Nanobody substitutions against a Popillia japonica caspase recruitment domain

The surface this nanobody covers on the caspase recruitment domain from Popillia japonica is mostly helical and has two parts. One is the N-terminus and the helix that follows it, where aliphatic side chains lie beside basic ones. The other is a helical stretch later in the chain, with phenylalanine, valine, proline and threonine flanked by charged residues. All structures and outcomes described here are computed predictions about the interface, and none is an experimental measurement.

Target sequence: MDIKQVLTLRNLHSNIVHQCNFQMLLPHLMEHCVFSREDYPLCHKNGIHLGDEILFVLPTKGPQAFNHFVRALEETKQQNIADHIMKTLNEF

Starting nanobody (VHH, 114 residues): QVQLVETGGGLVQPGGSLRLSCTASGFTFSSYWMTWYRQAPGKQRELVAVINSSGGSTNYTDSVRGRFTISRDNTKNMVYLQMNSLKPEDTAVYYCNVLRGDSWGQGTQVTVSS

A model of the two together, with the target as the first chain:
């Protein structure tokens, strides 16, 4: 994942963790092959702990991981969060 | 001012090992996640490894998982990358980075060649 994308998610970490429904995101992230069987332990996490863990591992999930995360937000009707992330990235 | 100084690169044969070090200053080191990035000639920088502020959690890209180990010493303001079972495709300039800004050191060259 590109450093500006990583920094965007880090700068917004608290906002994303507290506002985002990660339980709704997780199936979409798995469908887009961002997560694999090695990431199965994430399914045992809930709430803020799930959000913290997803945002920690996401940078290592390849060059398209950021785009898949934003798309998952859009697919799960979390467009306001997706828009905030993209606005912050574009301000870099 | 953030300063990052990478050391420990060199020439090594395939299957060999190297340990990279990064000395960090100009910020509260123990408050931030640290990363290693690498850049091969003609390619974009890619993330290799991440470590949280305490050192309790680490993660890696699939290409290096099981071969590379990131660690940190918060008392010395240092982050490390232990690289084992090196392959020619690991040849790159390696950079540490702090996840607070877009500041880079000069990096350290790693060359894996027979």
């Amino acid at each position: 994942m590109d450093i500006k994308q990583v920094l965007t998610l880090r700068n917004l970490h608290s906002n994303i963790v507290h506002q985002c429904n990660f339980q709704m995101l997780l199936p979409h992230l798995m469908e887009h092959c961002v997560f694999s069987r090695e990431d199965y332990p994430l399914c045992h996490k809930n709430g803020i702990h799930l959000g913290d863990e997803i945002l920690f591992v996401l940078p290592t999930k390849g060059p398209q991981a950021f785009n898949h995360f934003v798309r998952a937000l859009e697919e799960t009707k979390q467009q306001n969060i997706a828009d905030h992330i993209m606005k912050t990235l574009n301000e870099f | 001012q953030v300063q990052l100084v990478e050391t420990g690169g060199g020439l090594v044969q395939p299957g060999g090992s190297l340990r990279l070090s990064c000395t960090a200053s100009g910020f509260t080191f123990s408050s931030y996640w640290m990363t290693w990035y690498r850049q091969a000639p003609g390619k974009q920088r890619e993330l290799v490894a991440v470590i949280n502020s305490s050192g309790g959690s680490t993660n890696y890209t699939d290409s290096v998982r099981g071969r590379f180990t990131i660690s940190r010493d918060n008392t010395k303001n240092m982050v490390y990358l232990q690289m084992n079972s090196l392959k020619p495709e690991d040849t790159a300039v390696y950079y540490c980075n702090v996840l607070r800004g877009d500041s880079w050191g000069q990096g350290t060259q790693v060359t894996v060649s027979s």

Residues are numbered sequentially along each chain, without an antibody numbering scheme. At the start, the binder's Tyr37, Leu99 and Trp104 meet the target's N-terminal region, Trp33 reaches both parts, and CDR2 and the neighbouring framework cover target Phe56 to Thr60. Every substitution is in the binder. Each mutant is made from, and compared with, the incumbent, meaning the best design up to that point.

The mutant p.Ser57Arg + p.Asn59Thr + p.Asp102Met is expected to enhance affinity. In CDR2, Ser57 only rests against target Phe56, whereas arginine keeps that contact and forms salt bridges with target Asp52 and Glu53. Position 59 shifts from target Val57 and Thr60 to Phe56 and Val57. In CDR3, Asp102 skims target Ile3, Lys4 and Leu7, while methionine settles against Lys4.

Elsewhere, binder Tyr60 gains a backbone hydrogen bond to target Thr60, and binder Asp62 pairs with target Lys61 but also nears the like-charged Glu38. Binder Trp33 loses target His13, and Val50 and Asn52 lose Phe56 in this model. The new charge pairing is a plausible source of the gain, though no substitution can be credited alone. All three are carried forward.

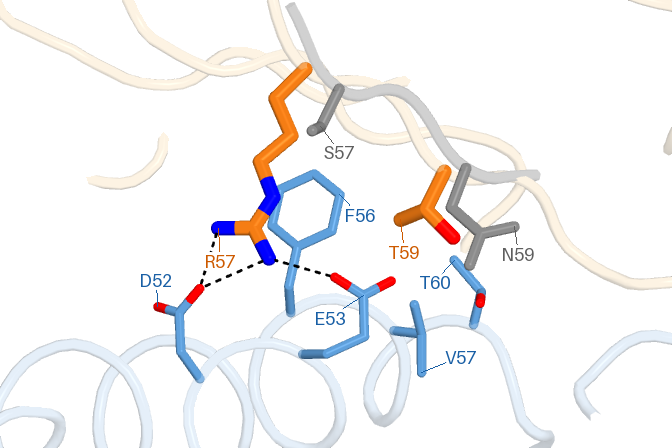
The substitutions p.Ser57Arg and p.Asn59Thr beside target Asp52, Glu53, Phe56, Val57 and Thr60, with old side chains gray, new ones orange and target residues blue. Dashes in these pictures mark polar contacts in a single prediction; a bond that most other predictions lack is treated as absent in the text.

With p.Asn97Gln, the modelled interface improves. Asn97 in CDR3 hardly reaches target Ile3, while glutamine lies against it. The amide is retained and the side chain is one methylene longer, so the added reach probably lets it cover more of this hydrophobic residue. This mutant becomes the incumbent.

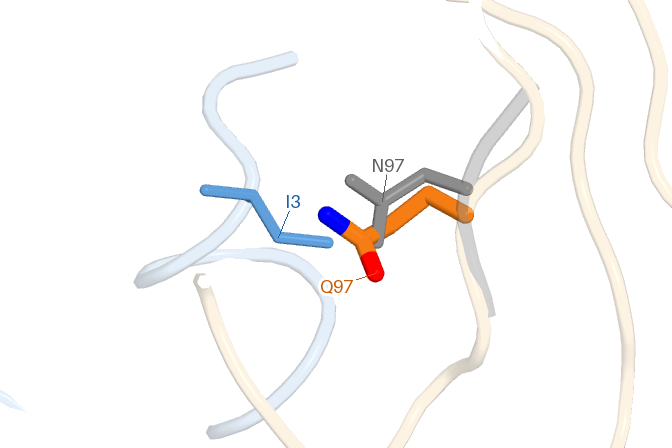
The p.Asn97Gln substitution with target Ile3.

The CDR3 substitution p.Arg100Tyr is predicted to diminish binding. Both arginine and tyrosine only graze target Leu7, so the aromatic ring gains no real packing in exchange for the lost charge and flexibility. The contacts do not explain the decline, and Arg100 stays.

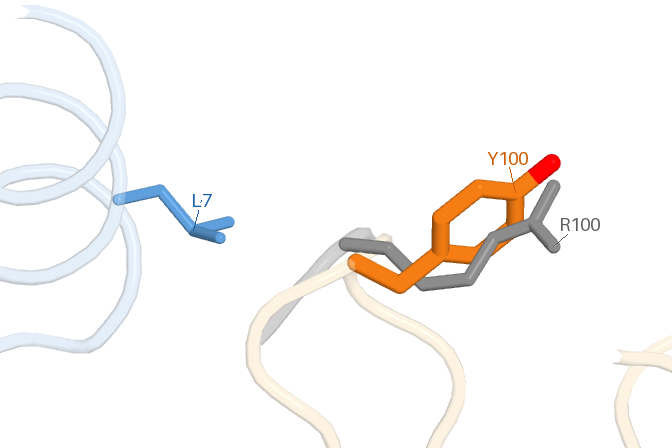
Binder p.Arg100Tyr shown with target Leu7.

In CDR2, p.Thr58His leaves predicted affinity about the same. Threonine sits at the fringe of target Phe56, and the imidazole ring engages it no more closely. The incumbent keeps Thr58.

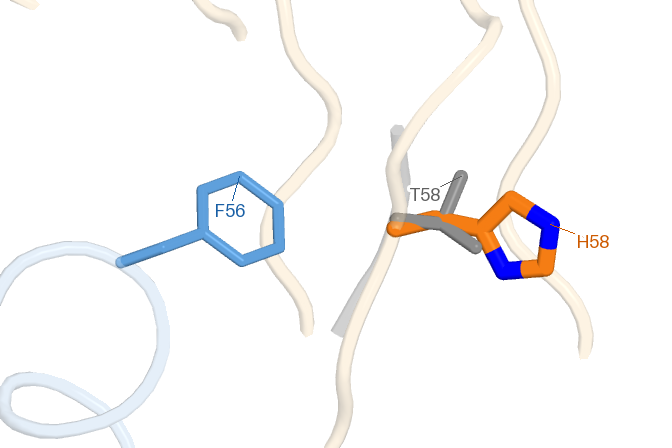
Target Phe56 and the p.Thr58His substitution.

At the same position, p.Thr58Gln makes no appreciable difference to the modelled interface and is not adopted. Glutamine is longer and more flexible than threonine, yet its contact with target Phe56 is just as faint. Extra reach seems useful only where there is a surface in its path.

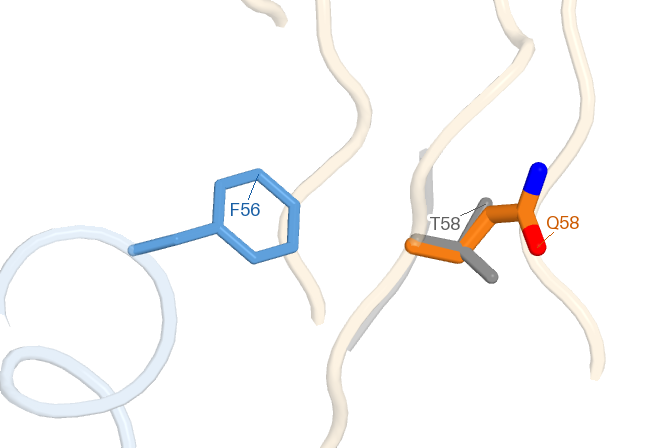
The p.Thr58Gln substitution near target Phe56.

One residue further along, p.Thr59Ile is expected to reduce affinity sharply. Thr59 lies against target Phe56 and Val57, but with isoleucine the nanobody cannot be placed reliably, so there are no new contacts to interpret. Both residues are beta-branched, and isoleucine has an ethyl group where threonine has a hydroxyl. The site may need a small, partly polar residue despite its hydrophobic neighbours. Thr59 is retained.

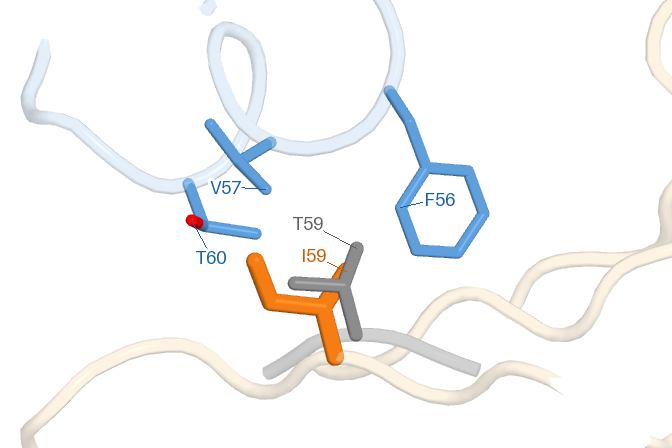
Binder p.Thr59Ile with target Phe56, Val57 and Thr60.

The modelled interface deteriorates with p.Val50Phe. Valine at this CDR2 position contacts target Phe56 in the incumbent, and phenylalanine does too, but binder Leu47 in the framework loses its contact with target Pro59. The larger ring may disturb the fit of its neighbours without finding a new partner. Val50 remains.

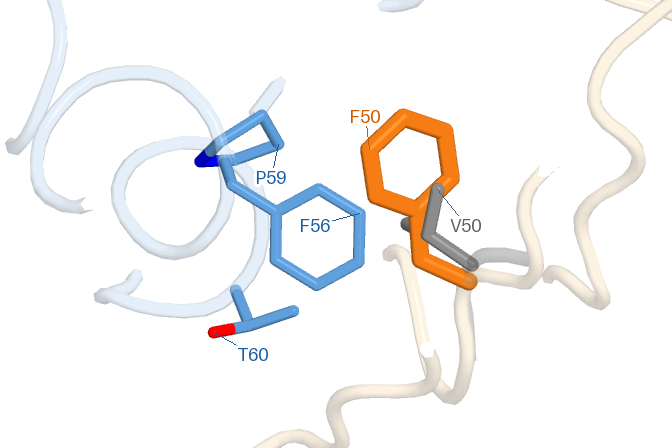
The p.Val50Phe substitution alongside target Phe56, Pro59 and Thr60.

Predicted binding is essentially unchanged by p.Thr58Tyr. Like threonine, tyrosine only brushes target Phe56. Binder Thr59 loses its contact with target Val57, while binder Asp62 no longer sits close to the like-charged target Glu38. These shifts may offset each other or may simply be minor. The incumbent stands.

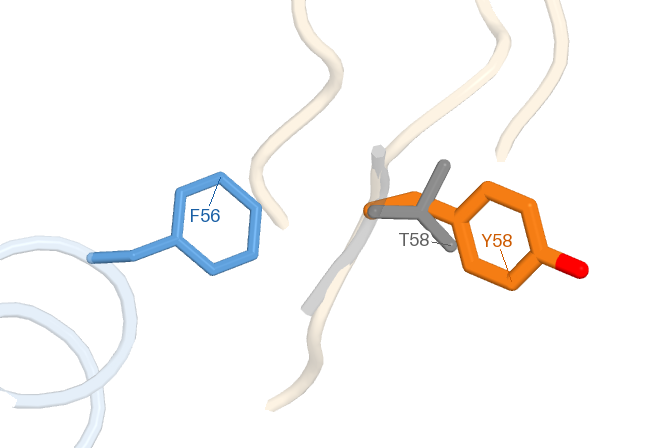
Position 58 in p.Thr58Tyr, with target Phe56.

The combination p.Trp33Lys + p.Gln97Phe + p.Leu99Phe is predicted to diminish binding greatly. In the incumbent, Trp33 of CDR1 spans target Arg10 and Phe56, while Gln97 and Leu99 of CDR3 meet Ile3 and Val6, respectively. The mutant has no dependable modelled orientation. Lysine would replace a broad aromatic surface with a positive charge near Arg10, and the phenylalanines could crowd the N-terminal helix. These possibilities cannot be separated, and none of the substitutions is kept.

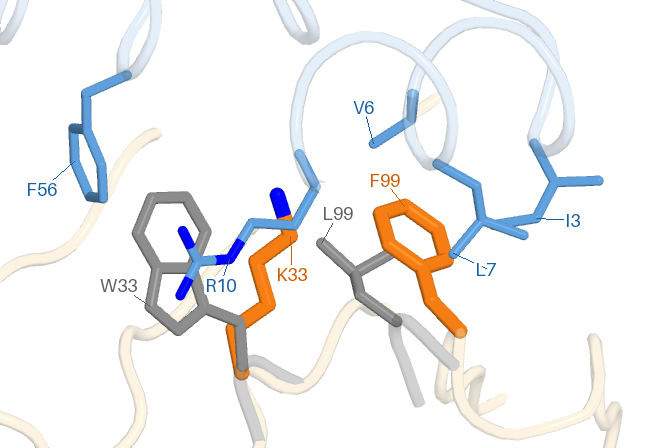
The p.Trp33Lys and p.Leu99Phe substitutions laid onto the incumbent's pose, with target Ile3, Val6, Leu7, Arg10 and Phe56.

With p.Arg57Leu + p.Thr58Glu + p.Gly101Met, the modelled interface deteriorates severely. Arg57 normally pairs with target Asp52 and Glu53 and lies on Phe56, Thr58 is marginal to Phe56, and Gly101 in CDR3 skims Ile3 and Leu7. The mutant's placement is too uncertain to give contacts. Leucine cannot form the salt bridges, glutamate adds negative charge near an acidic patch, and methionine adds bulk where there was no side chain. Any of these might contribute, and all are discarded.

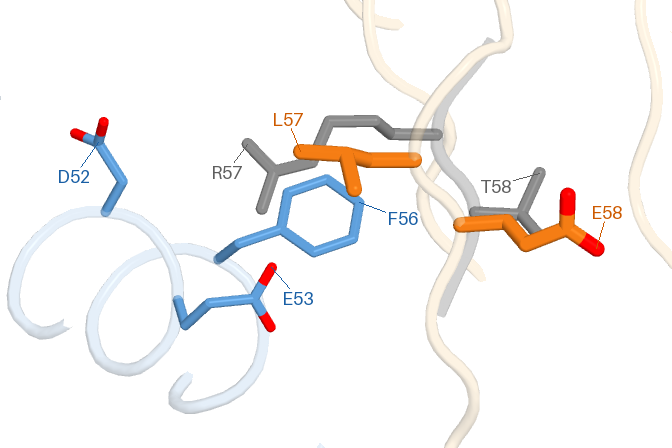
The p.Arg57Leu and p.Thr58Glu substitutions with target Asp52, Glu53 and Phe56.

The substitution p.Thr58Phe is expected to have little effect on affinity. An aromatic ring could in principle stack with target Phe56, but here it stays as peripheral as threonine, just as histidine and tyrosine do. It is not carried forward.

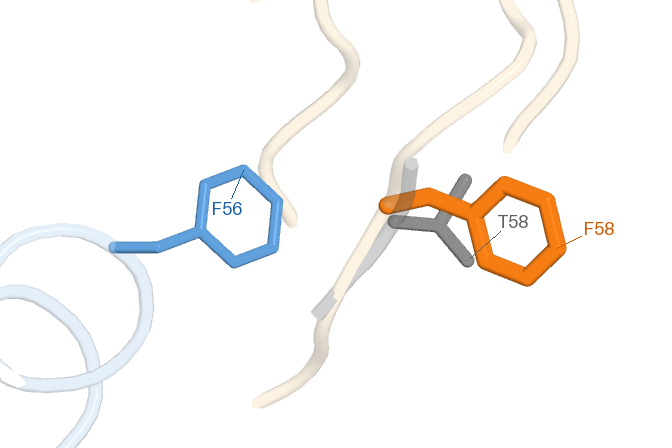
Binder p.Thr58Phe and target Phe56.

For p.Thr58Val, the modelled interface is about as good as the incumbent's. Valine keeps threonine's shape without the hydroxyl and makes the same glancing contact with target Phe56. The salt bridge between binder Asp62 and target Lys61 disappears at no evident cost, which suggests that it contributes little. Thr58 stays.

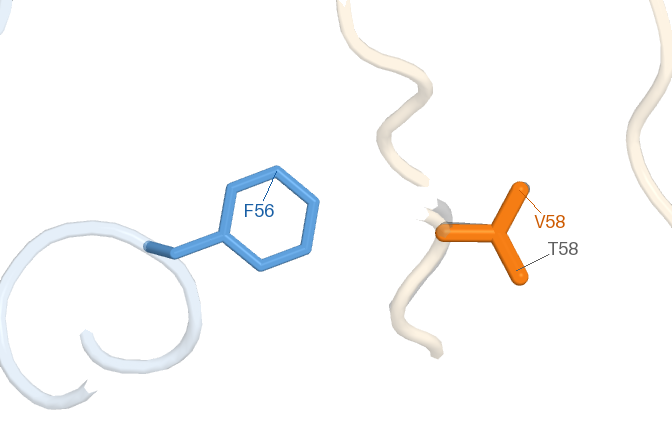
The p.Thr58Val substitution beside target Phe56.

Introducing p.Thr59Asp is expected to reduce affinity. Aspartate keeps threonine's contacts with target Phe56 and Val57, and also touches and hydrogen bonds to target Thr60. Meanwhile, binder Thr61 loses its hydrogen bond to the backbone of that residue, and binder Asp62 loses its salt bridge to target Lys61. Holding a carboxylate against hydrophobic side chains may cost more than the new bond repays. Together with the isoleucine result, this points to a need for something small and uncharged, and Thr59 is kept.

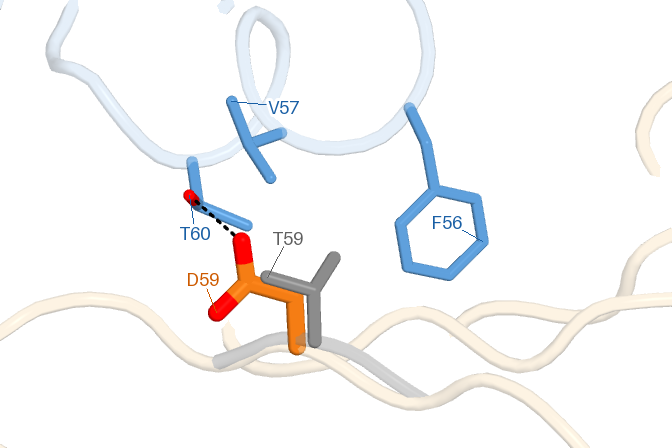
Binder p.Thr59Asp among target Phe56, Val57 and Thr60.

In CDR3, p.Leu99Val is predicted to boost binding. In the incumbent, leucine contacts only target Val6, whereas the smaller valine meets Val6, Leu7 and Arg10. Binder Tyr37 also gains a hydrogen bond to the backbone of target Ile3. At the other end of the interface, binder Thr61 exchanges its hydrogen bond to target Thr60 for a packing contact, and the Asp62 salt bridge to target Lys61 is lost. A shorter side chain probably lets the nanobody sit more snugly on the N-terminal helix. This mutant is the new incumbent.

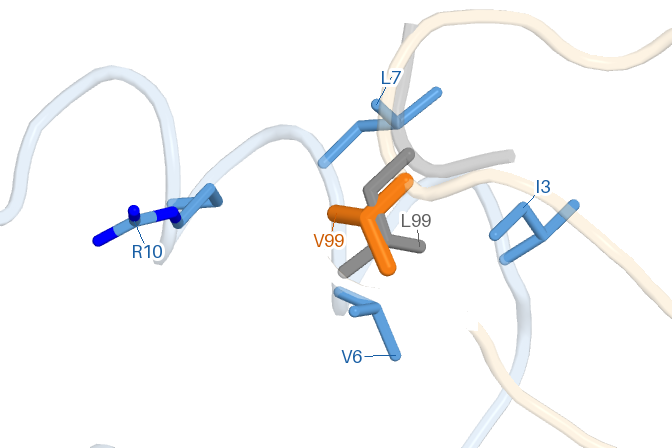
The p.Leu99Val substitution with target Ile3, Val6, Leu7 and Arg10.

The modelled interface holds roughly level with p.Gly101Ser. Serine, like glycine, lies at the edge of target Ile3 and Leu7, although neighbouring binder Met102 loses the contact it has with Ile3 in the incumbent. There appears to be room for a small side chain but no benefit from this one, so Gly101 remains.

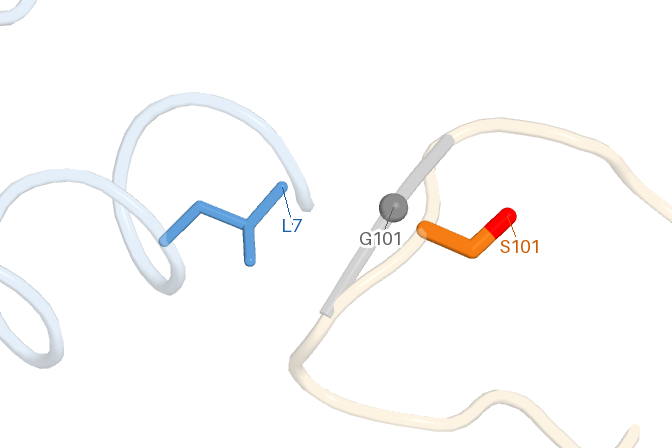
Binder p.Gly101Ser near target Leu7.

Expected affinity hardly moves with p.Arg100Lys. Lysine grazes target Leu7 as arginine does, and binder Thr61 loses its contact with target Thr60. Since lysine is tolerated and tyrosine is not, this position may prefer a flexible, positively charged residue, though no target partner for that charge is seen. Arg100 is retained.

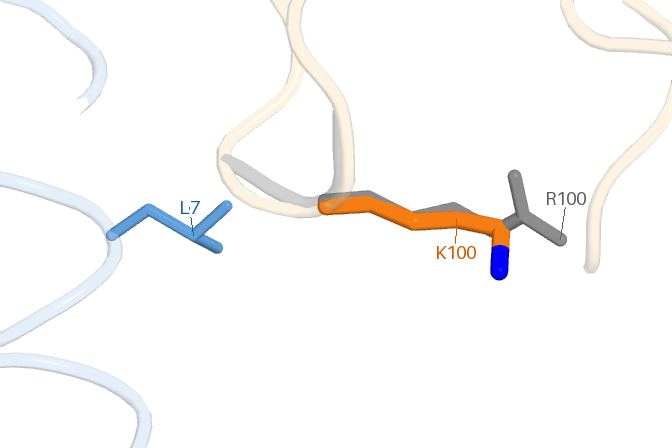
Target Leu7 with the p.Arg100Lys substitution.

The CDR2 substitution p.Ser53Gly is predicted to be neutral for binding. Neither serine nor glycine makes a lasting contact with the target, so removing the side chain takes nothing obvious from the interface. The incumbent is unchanged.

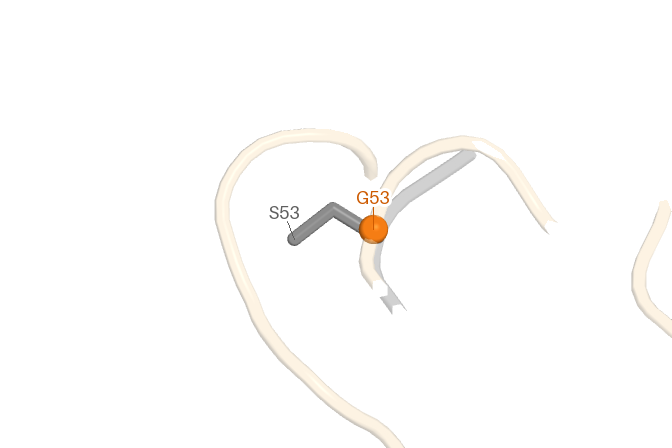
The p.Ser53Gly substitution, with no target residue close enough to be drawn.

With p.Val98Leu, affinity is expected to fall. Val98 in CDR3 has only a faint contact with target Ile3, and leucine has no consistent contact at all. So small a loss hardly explains the result. The change in shape might instead affect how the neighbouring Gln97 and Val99 are presented. Val98 stays.

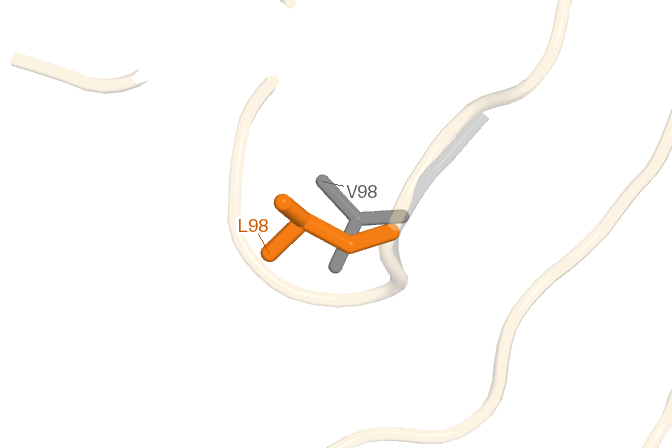
Binder p.Val98Leu, with no target residue near enough to be shown.

The best design overall carries p.Ser57Arg + p.Asn59Thr + p.Asn97Gln + p.Leu99Val + p.Asp102Met. Its modelled interface is far better than that of the starting nanobody and is predicted with confidence.

Final sequence: QVQLVETGGGLVQPGGSLRLSCTASGFTFSSYWMTWYRQAPGKQRELVAVINSSGGRTTYTDSVRGRFTISRDNTKNMVYLQMNSLKPEDTAVYYCQVVRGMSWGQGTQVTVSS

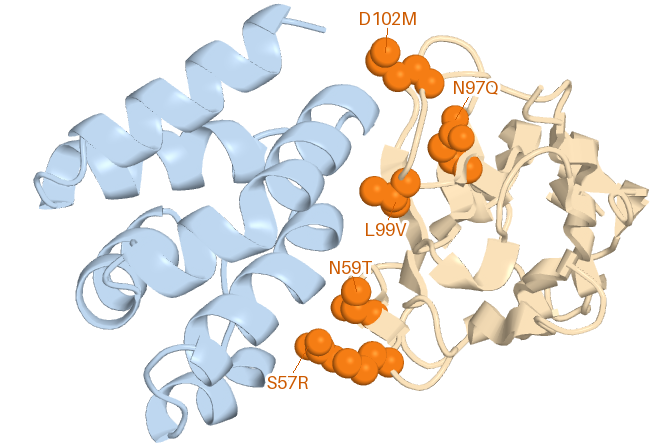
The whole final complex, with the target pale blue, the binder pale orange and side chains that differ from the start as orange spheres.

On the target's N-terminal helix, the predictions favor close, uncharged packing. Target Ile3 is covered by binder Tyr37, Gln97, Met102 and Trp104, and Tyr37 also hydrogen bonds to the backbone of Met1 and Ile3. Position 97 does better with the reach of glutamine than with asparagine, while position 99 does better with compact valine than with leucine against Val6, Leu7 and Arg10. The flexible Met102 extends over target Lys4, Leu7 and Phe92 as well, although its contribution is not isolated.

Around target Phe56, the favored arrangement has binder Trp33 bridging to Arg10, Val50 and Asn52 against the ring, and Leu47 on target Pro59 and Thr60. It includes a long, positive Arg57 facing target Asp52 and Glu53, although positions 33 and 57 are varied only in combinations. Position 59 is best served by small, neutral threonine against Phe56 and Val57. Like charges remain close at the rim, where binder Asp62 approaches target Glu38 and binder Arg65 approaches target Lys61.

Position 58 accepts a range of uncharged side chains without predicted gain, and glycine at 53, lysine at 100 and serine at 101 are similarly neutral. The predictions argue against phenylalanine at 50, isoleucine or aspartate at 59, leucine at 98 and tyrosine at 100, and against the combinations that remove Trp33 or Arg57. Overall, they favor side chains sized to their sites on this target over added bulk or hydrophobicity alone.